Scientist: The target is the phosphocarrier protein HPr from Pirellulales: MSSPAAQRVVVISDKDPLGLHIRPAEQFVRLAMKFPCEIEVVRESVRADGKSIMHMLTLGAEPGAQLRLEARGEEAEQALDALARFIENGFVLDQTEGQPPADAGGG

The starting design is a 76-residue minibinder: SDDLREKLKEILEMIKEYVDEDEFLRMLYKELRELLKSVDDFSEEEREKYIKILYNLRPEVKERIKPLKKKRKKKR

Where does it sit?

Colleague: On a largely helical face of the target, where I22, I53, M54, L57 and T58 form a mostly hydrophobic patch, with S52, E26 and R30 nearby. The binder meets it with its second and third helices. All structures and binding outcomes here are computer predictions, not measurements. Each round is compared with the reference, the best design so far.

Scientist: What does K7A+L8I+L28M+K74A do?

Colleague: It is a poorer predicted binder, with no reliable pose. Binder L28, in helix 2, only grazes target M54, and the other three have no steady target contact, so the contacts don't explain the loss.

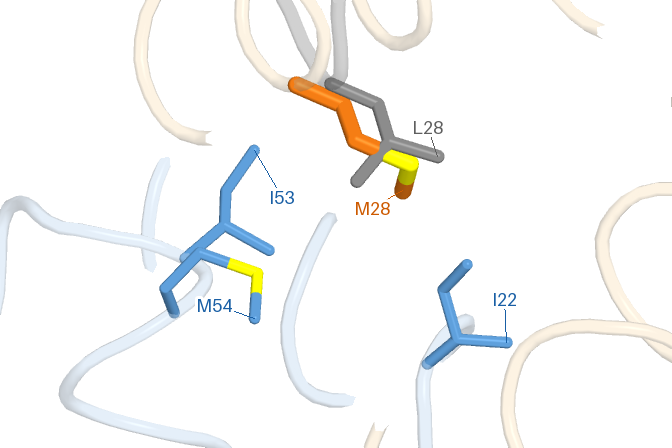
L28M near target I22, I53 and M54, with the old side chain gray, the new one orange and target residues blue. Throughout, dashed lines are the polar contacts of just the one model drawn; the text goes by what most predictions agree on, which may be fewer bonds.

Scientist: And M27A+E46Q+Y50W+K73A?

Colleague: Predicted binding is greatly reduced, and the placement becomes uncertain. Binder M27 rests on target I53, and Y50 on target M54 and T58. Alanine may leave a gap, or tryptophan may crowd the patch. The other two positions make no steady contact.

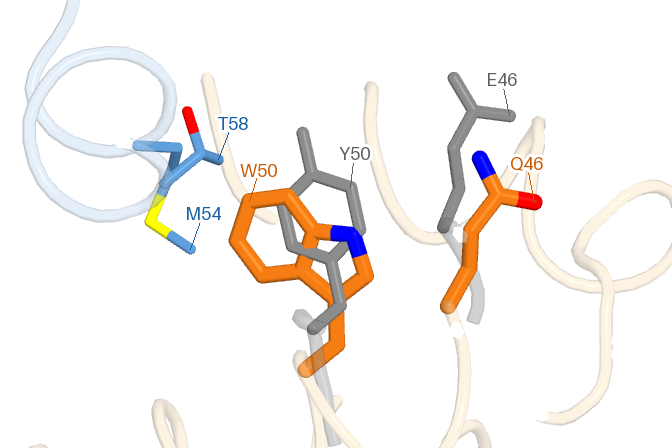
Y50W and E46Q with target M54 and T58.

Scientist: What about I53V?

Colleague: It comes out ahead in the prediction and becomes the reference. In binder helix 3, valine lies against target L57 and T58 just as isoleucine does. It is also branched and hydrophobic but one carbon smaller, so it may fit more comfortably, though the contacts show no clear cause.

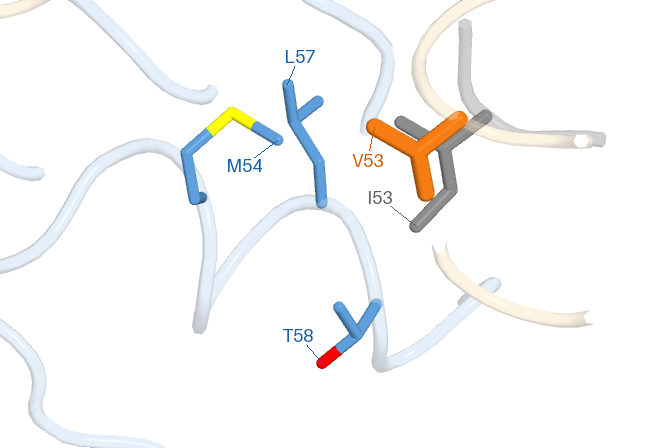
I53V with target M54, L57 and T58.

Scientist: How does L28N+D41S+Y50F+K71R fare?

Colleague: It is predicted to bind far worse, without a dependable pose. Asparagine puts a polar group where binder L28 brushes target I53 and M54, while Y50F removes a hydroxyl from the ring on target M54 and T58. The other two lie outside the interface, and no change is isolated.

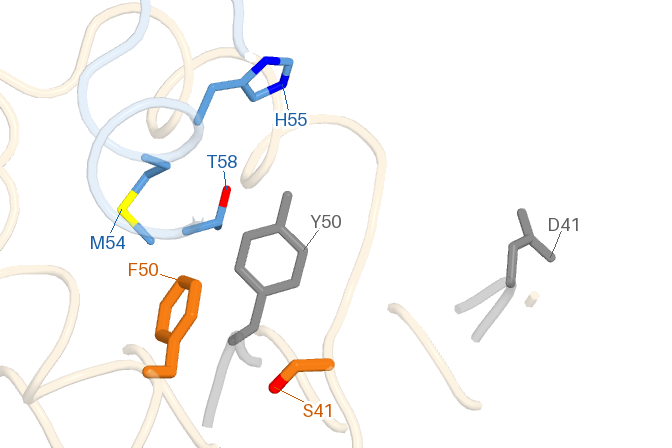
Y50F and D41S overlaid on the reference pose, with target M54, H55 and T58.

Scientist: What happens with E31A?

Colleague: Predicted binding is sharply reduced. Binder E31, in helix 2, hydrogen-bonds to target S52 and the backbone of target I53 and M54, and packs against all three. A carboxylate suits the exposed backbone NH groups at the start of a helix. Alanine cannot make those bonds, which probably explains why no convincing pose remains.

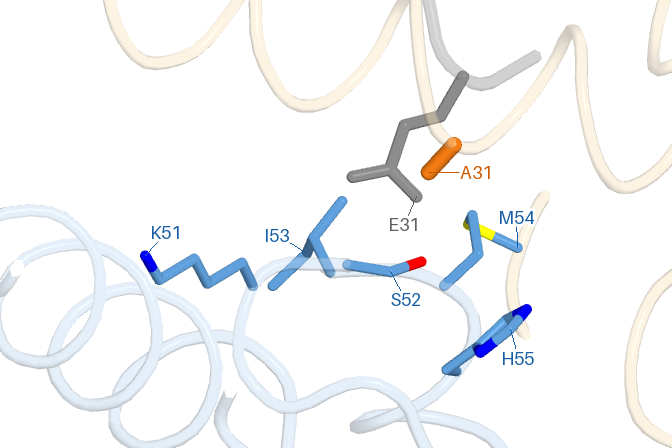
E31A with target S52, I53 and M54.

Scientist: And E31S+V53L+E60G+R64I?

Colleague: That comes out behind in the prediction. Binder S31 still bonds to the target's M54 backbone but loses the other hydrogen bonds. Binder position 53 leaves target L57 and T58, position 60 leaves target I22, and position 64 gives up its salt bridge with target E26. The pose shifts, bringing binder I11 onto the patch in place of Y50.

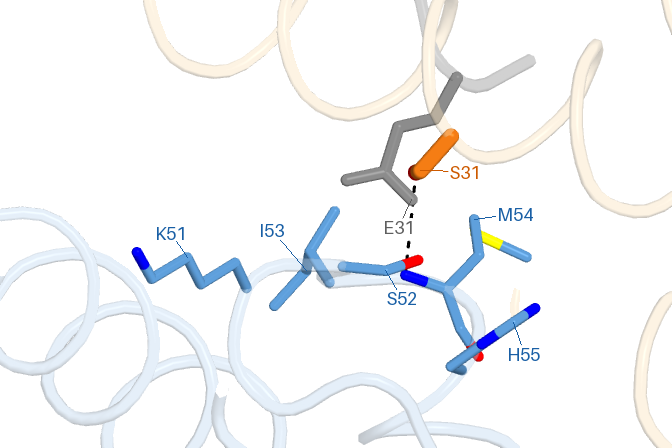
E31S with target S52, I53 and M54.

Scientist: What does M27L+L32G+K49R+Y50F give?

Colleague: A better predicted binder, and all four carry forward. Binder L27 keeps the contact with target I53. F50 adds target H55 to M54 and T58, and R49 lies along target V46 and T58, though near the like-charged target R43. G32 has little of leucine's contact with target M54. Broader packing from helix 3 may outweigh that, but the credit is shared. Y50F is evidently tolerable in this setting.

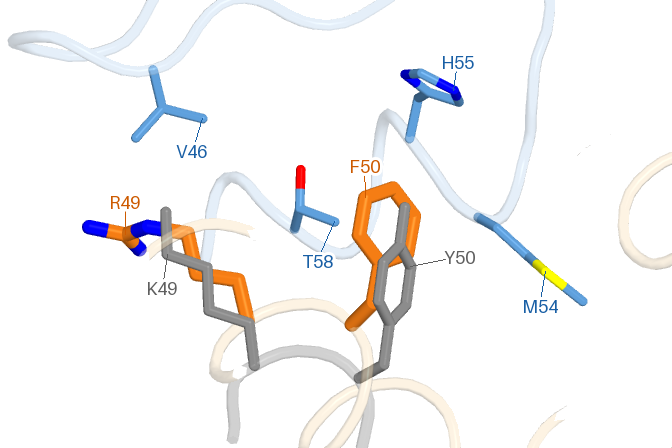
Y50F and K49R with target V46, M54, H55 and T58.

Scientist: What about L28M by itself?

Colleague: It falls far behind in the prediction. Binder L28 by now sits against target I53 and M54. Methionine keeps both and reaches target I22, but the pose moves, with binder F50 losing target M54 and H55, and R49 losing target T58. Leucine's shape seems to matter here, beyond its being hydrophobic.

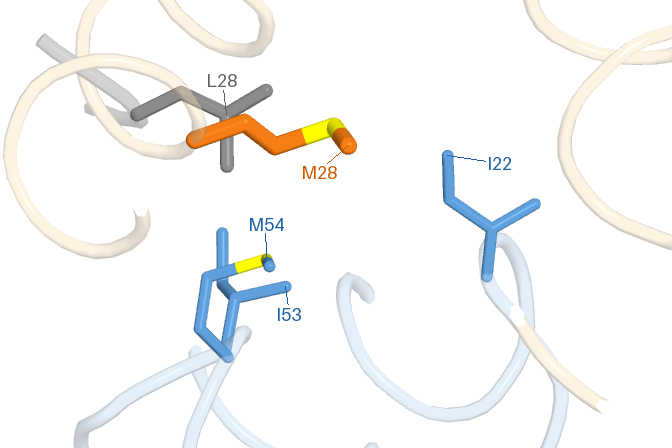
L28M with target I22, I53 and M54.

Scientist: And F24K+L27V+L28M+V53E?

Colleague: It is a much poorer predicted binder, with no settled position. Charges replace binder F24, which covers target I22, E26 and I53, and binder V53, which meets target L57 and T58. Burying charge is usually costly. Valine also shortens the reach toward target I53, and L28M is unfavorable alone.

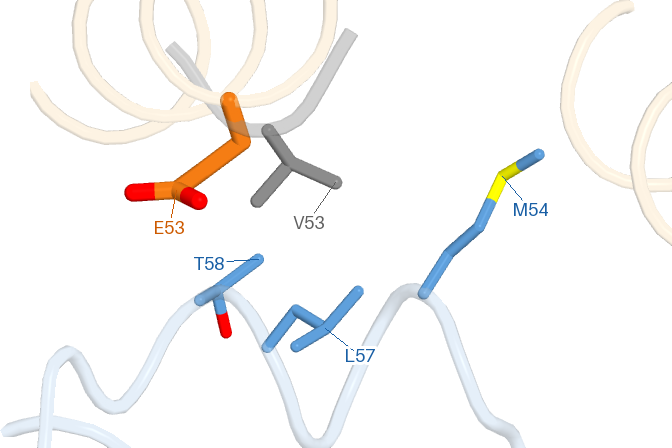
V53E overlaid on the reference pose, with target M54, L57 and T58.

Scientist: How about F24N+E31L+V53G+E60Y?

Colleague: Predicted binding is much reduced, and no trustworthy pose emerges. The binder loses its ring at 24, its hydrogen-bonding group at 31 and its side chain at 53, while position 60, beside target I22, grows bulkier. Any of these could contribute.

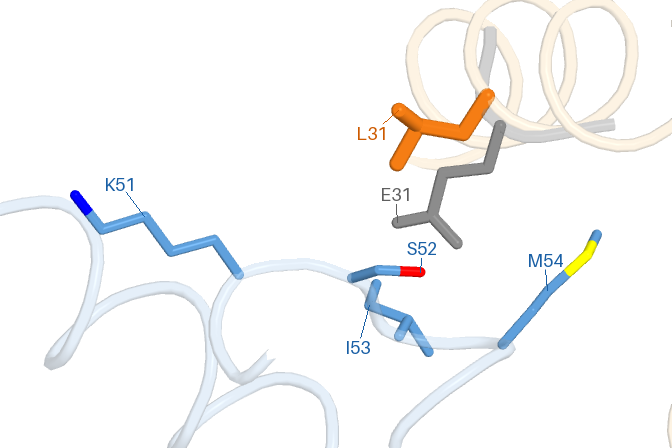
E31L overlaid on the reference pose, with target S52, I53 and M54.

Scientist: What comes of L28D+E31A+R49Q+V53S?

Colleague: It is predicted to bind much worse, with no clear placement. E31A is already damaging alone. Aspartate and serine also put polar groups against hydrophobic target I53, M54 and L57, and glutamine replaces the arginine lying along target V46 and T58.

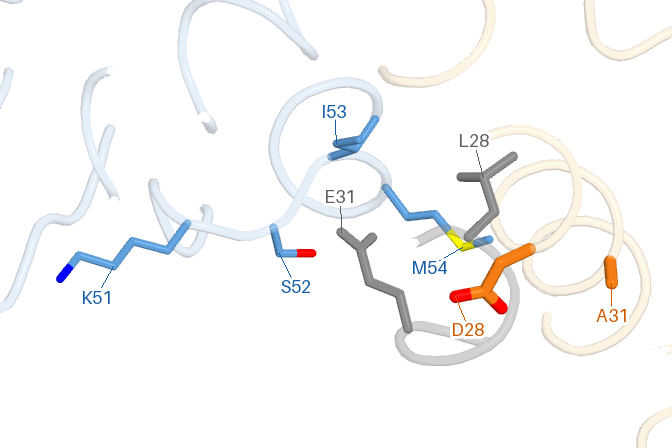
E31A and L28D overlaid on the reference pose, with target S52, I53 and M54.

Scientist: And L27R+L35R+F50L+L57E?

Colleague: That ends up far behind in the prediction, in a shifted pose. Binder R27 still touches target I53, but R35 leaves target M54, and L50 trades target M54 and H55 for L57. Binder E57 gains target H21 and a bond to the target's I22 backbone, yet loses target M54 and L57. The new bond apparently cannot repay the lost hydrophobic cover.

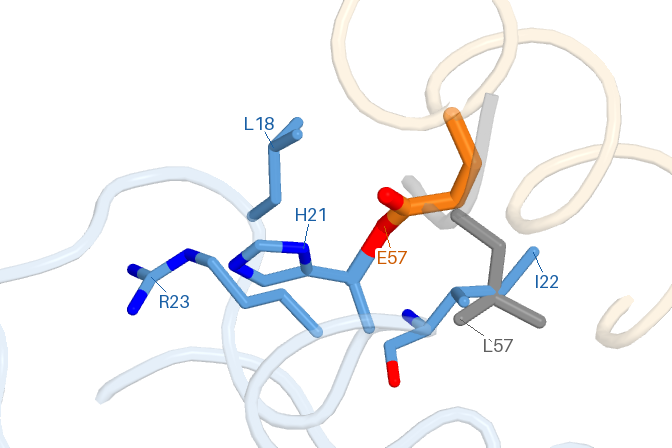
L57E with target H21 and I22, the old binder overlaid on the new pose.

Scientist: What about R49V+V53N+L57F?

Colleague: Predicted binding drops steeply, leaving the pose unresolved. All three alter helix 3 contacts. Valine may not reach target V46 and T58, asparagine is polar beside target L57, and phenylalanine may be too large for leucine's place among target I22, M54 and L57.

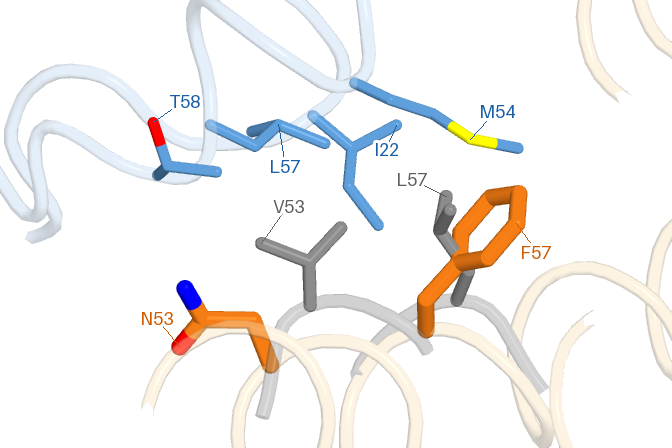
V53N and L57F overlaid on the reference pose, with target I22, M54, L57 and T58.

Scientist: And E31K+L35E+R49M+F50M?

Colleague: It is a far poorer predicted binder, lacking a credible pose. Lysine cannot accept the hydrogen bonds binder E31 does, and L35E puts a charge against target M54. The methionines replace the arginine and the ring that both meet target T58.

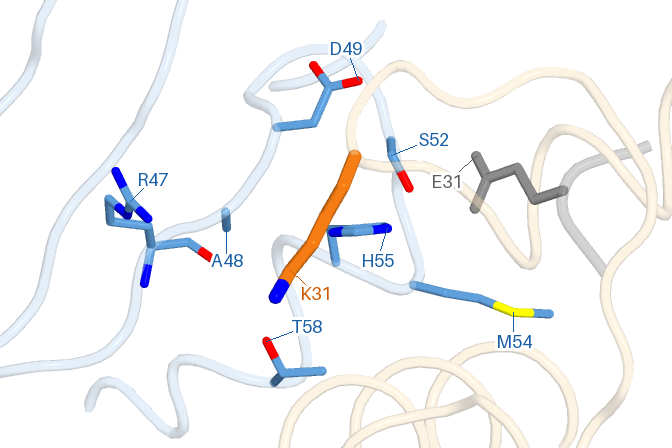
E31K overlaid on the reference pose, with target D49, S52, M54 and H55.

Scientist: What does K16E do?

Colleague: Predicted binding is essentially unchanged, so the reference stays. Neither residue at this helix 1 position makes steady target contact, which is probably why reversing the charge matters little.

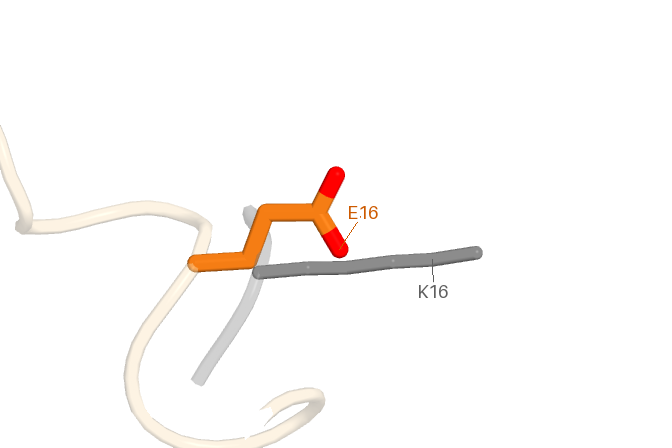
K16E, with no target residue close enough to draw.

Scientist: And E31L alone?

Colleague: It is predicted to bind far worse and finds no reliable pose. Leucine offers bulk but no hydrogen bonds to target S52 or the neighboring backbone. Together with alanine, this suggests binder position 31 needs its polar group.

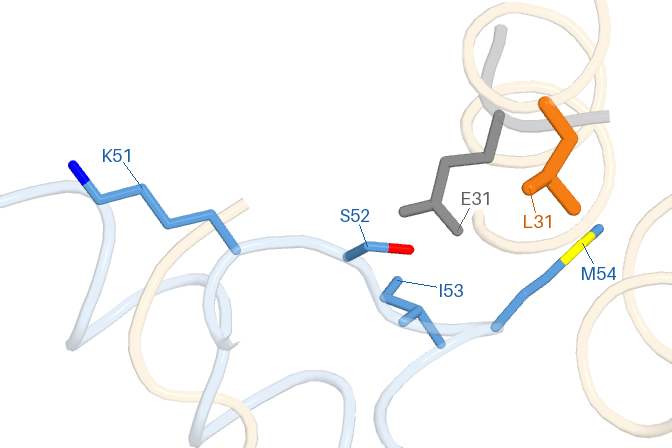
E31L overlaid on the reference pose, with target S52, I53 and M54.

Scientist: How does L35V+E44P+F50M fare?

Colleague: It lands far behind in the prediction, its placement uncertain. Binder L35 and F50 both press on target M54, and their replacements may cover it less well. Binder E44 has no steady contact, but proline could disturb helix 3.

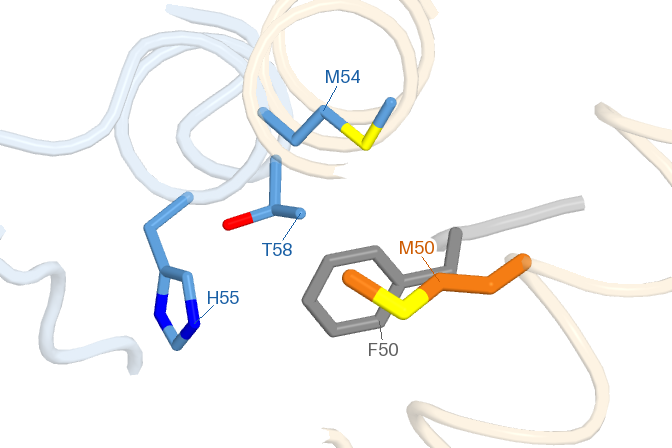
F50M overlaid on the reference pose, with target M54, H55 and T58.

Scientist: What about D22S+N56D+K71R?

Colleague: Predicted binding is improved, and this becomes the reference. Binder positions 22, in a loop, and 71 make no steady target contact, and 56 only skims target I22 before and after. Binder E23 gains packing against target R30, but the contacts leave the improvement largely unexplained.

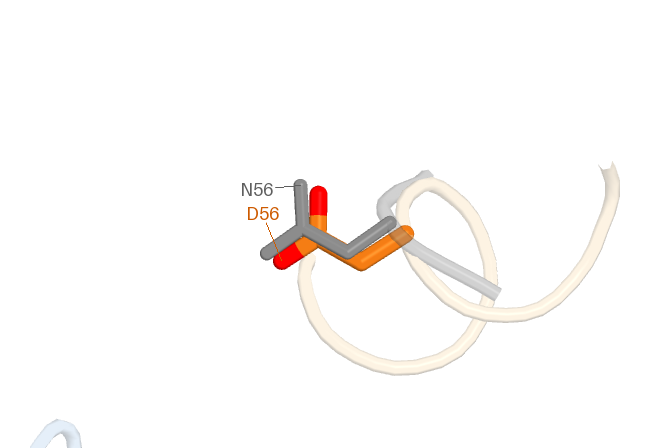
N56D, with no target residue close enough to draw.

Scientist: And E13D+L35V+F50M+D56E?

Colleague: It is predicted to bind worse. Binder V35 only grazes target M54 and H55, M50 keeps target M54 and T58 but loses H55, and binder V53 slips off target M54. Positions 13 and 56 keep little or no contact, so thinner packing around target M54 is the likely cause.

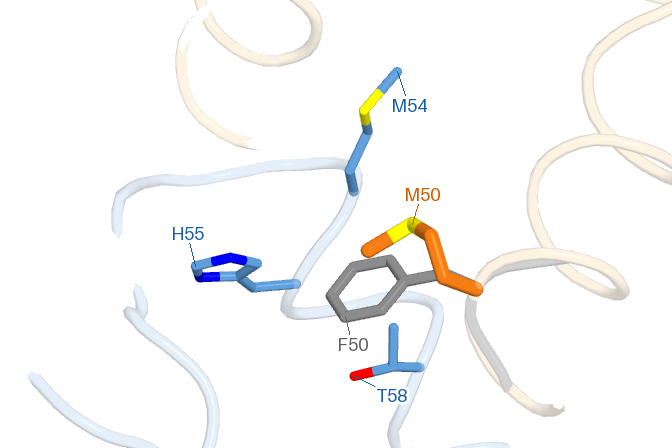
F50M with target M54, H55 and T58, the old binder overlaid on the new pose.

Scientist: Which design is best overall?

Colleague: The one carrying D22S+M27L+L32G+K49R+Y50F+I53V+N56D+K71R. It is a far better predicted binder than the start, with a confidently modelled interface. Its sequence is: SDDLREKLKEILEMIKEYVDESEFLRLLYKEGRELLKSVDDFSEEERERFIKVLYDLRPEVKERIKPLKKRRKKKR

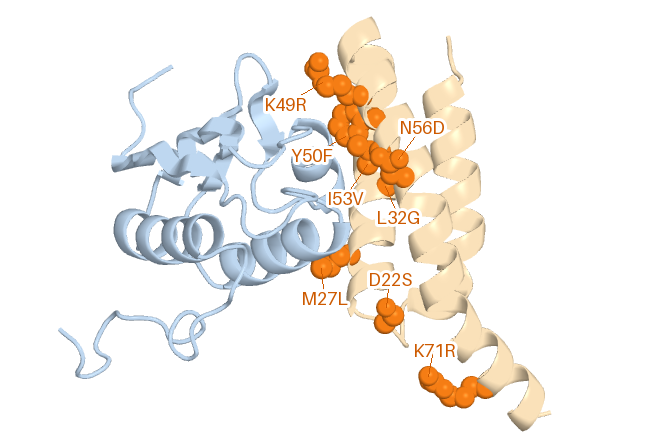
The final complex, with the target pale blue, the binder pale orange and side chains that differ from the start as orange spheres.

Scientist: So what does this target want from a binder?

Colleague: The predictions favor a glutamate at binder 31, bonding to target S52 and the backbone of target I53 and M54, surrounded by well-fitted hydrophobic side chains. In helix 2, that means F24, L27, L28 and L35 over target I22, M33, I53 and M54. In helix 3, it means a ring at 50, a small valine at 53 and leucines at 54 and 57, together covering target I22, M54, H55, L57 and T58.

At the rim, the best design keeps long charged side chains: binder E23 against target R30, R49 along target V46 and T58, E60 beside target I22, and R64 paired with target E26. None of these is tested alone.

The clearest things to avoid are alanine or leucine at binder 31 and methionine at 28. On the weaker evidence of combined changes, the predictions also disfavor polar or charged residues on the hydrophobic patch, shortening binder L35 and giving up the phenylalanine at 50.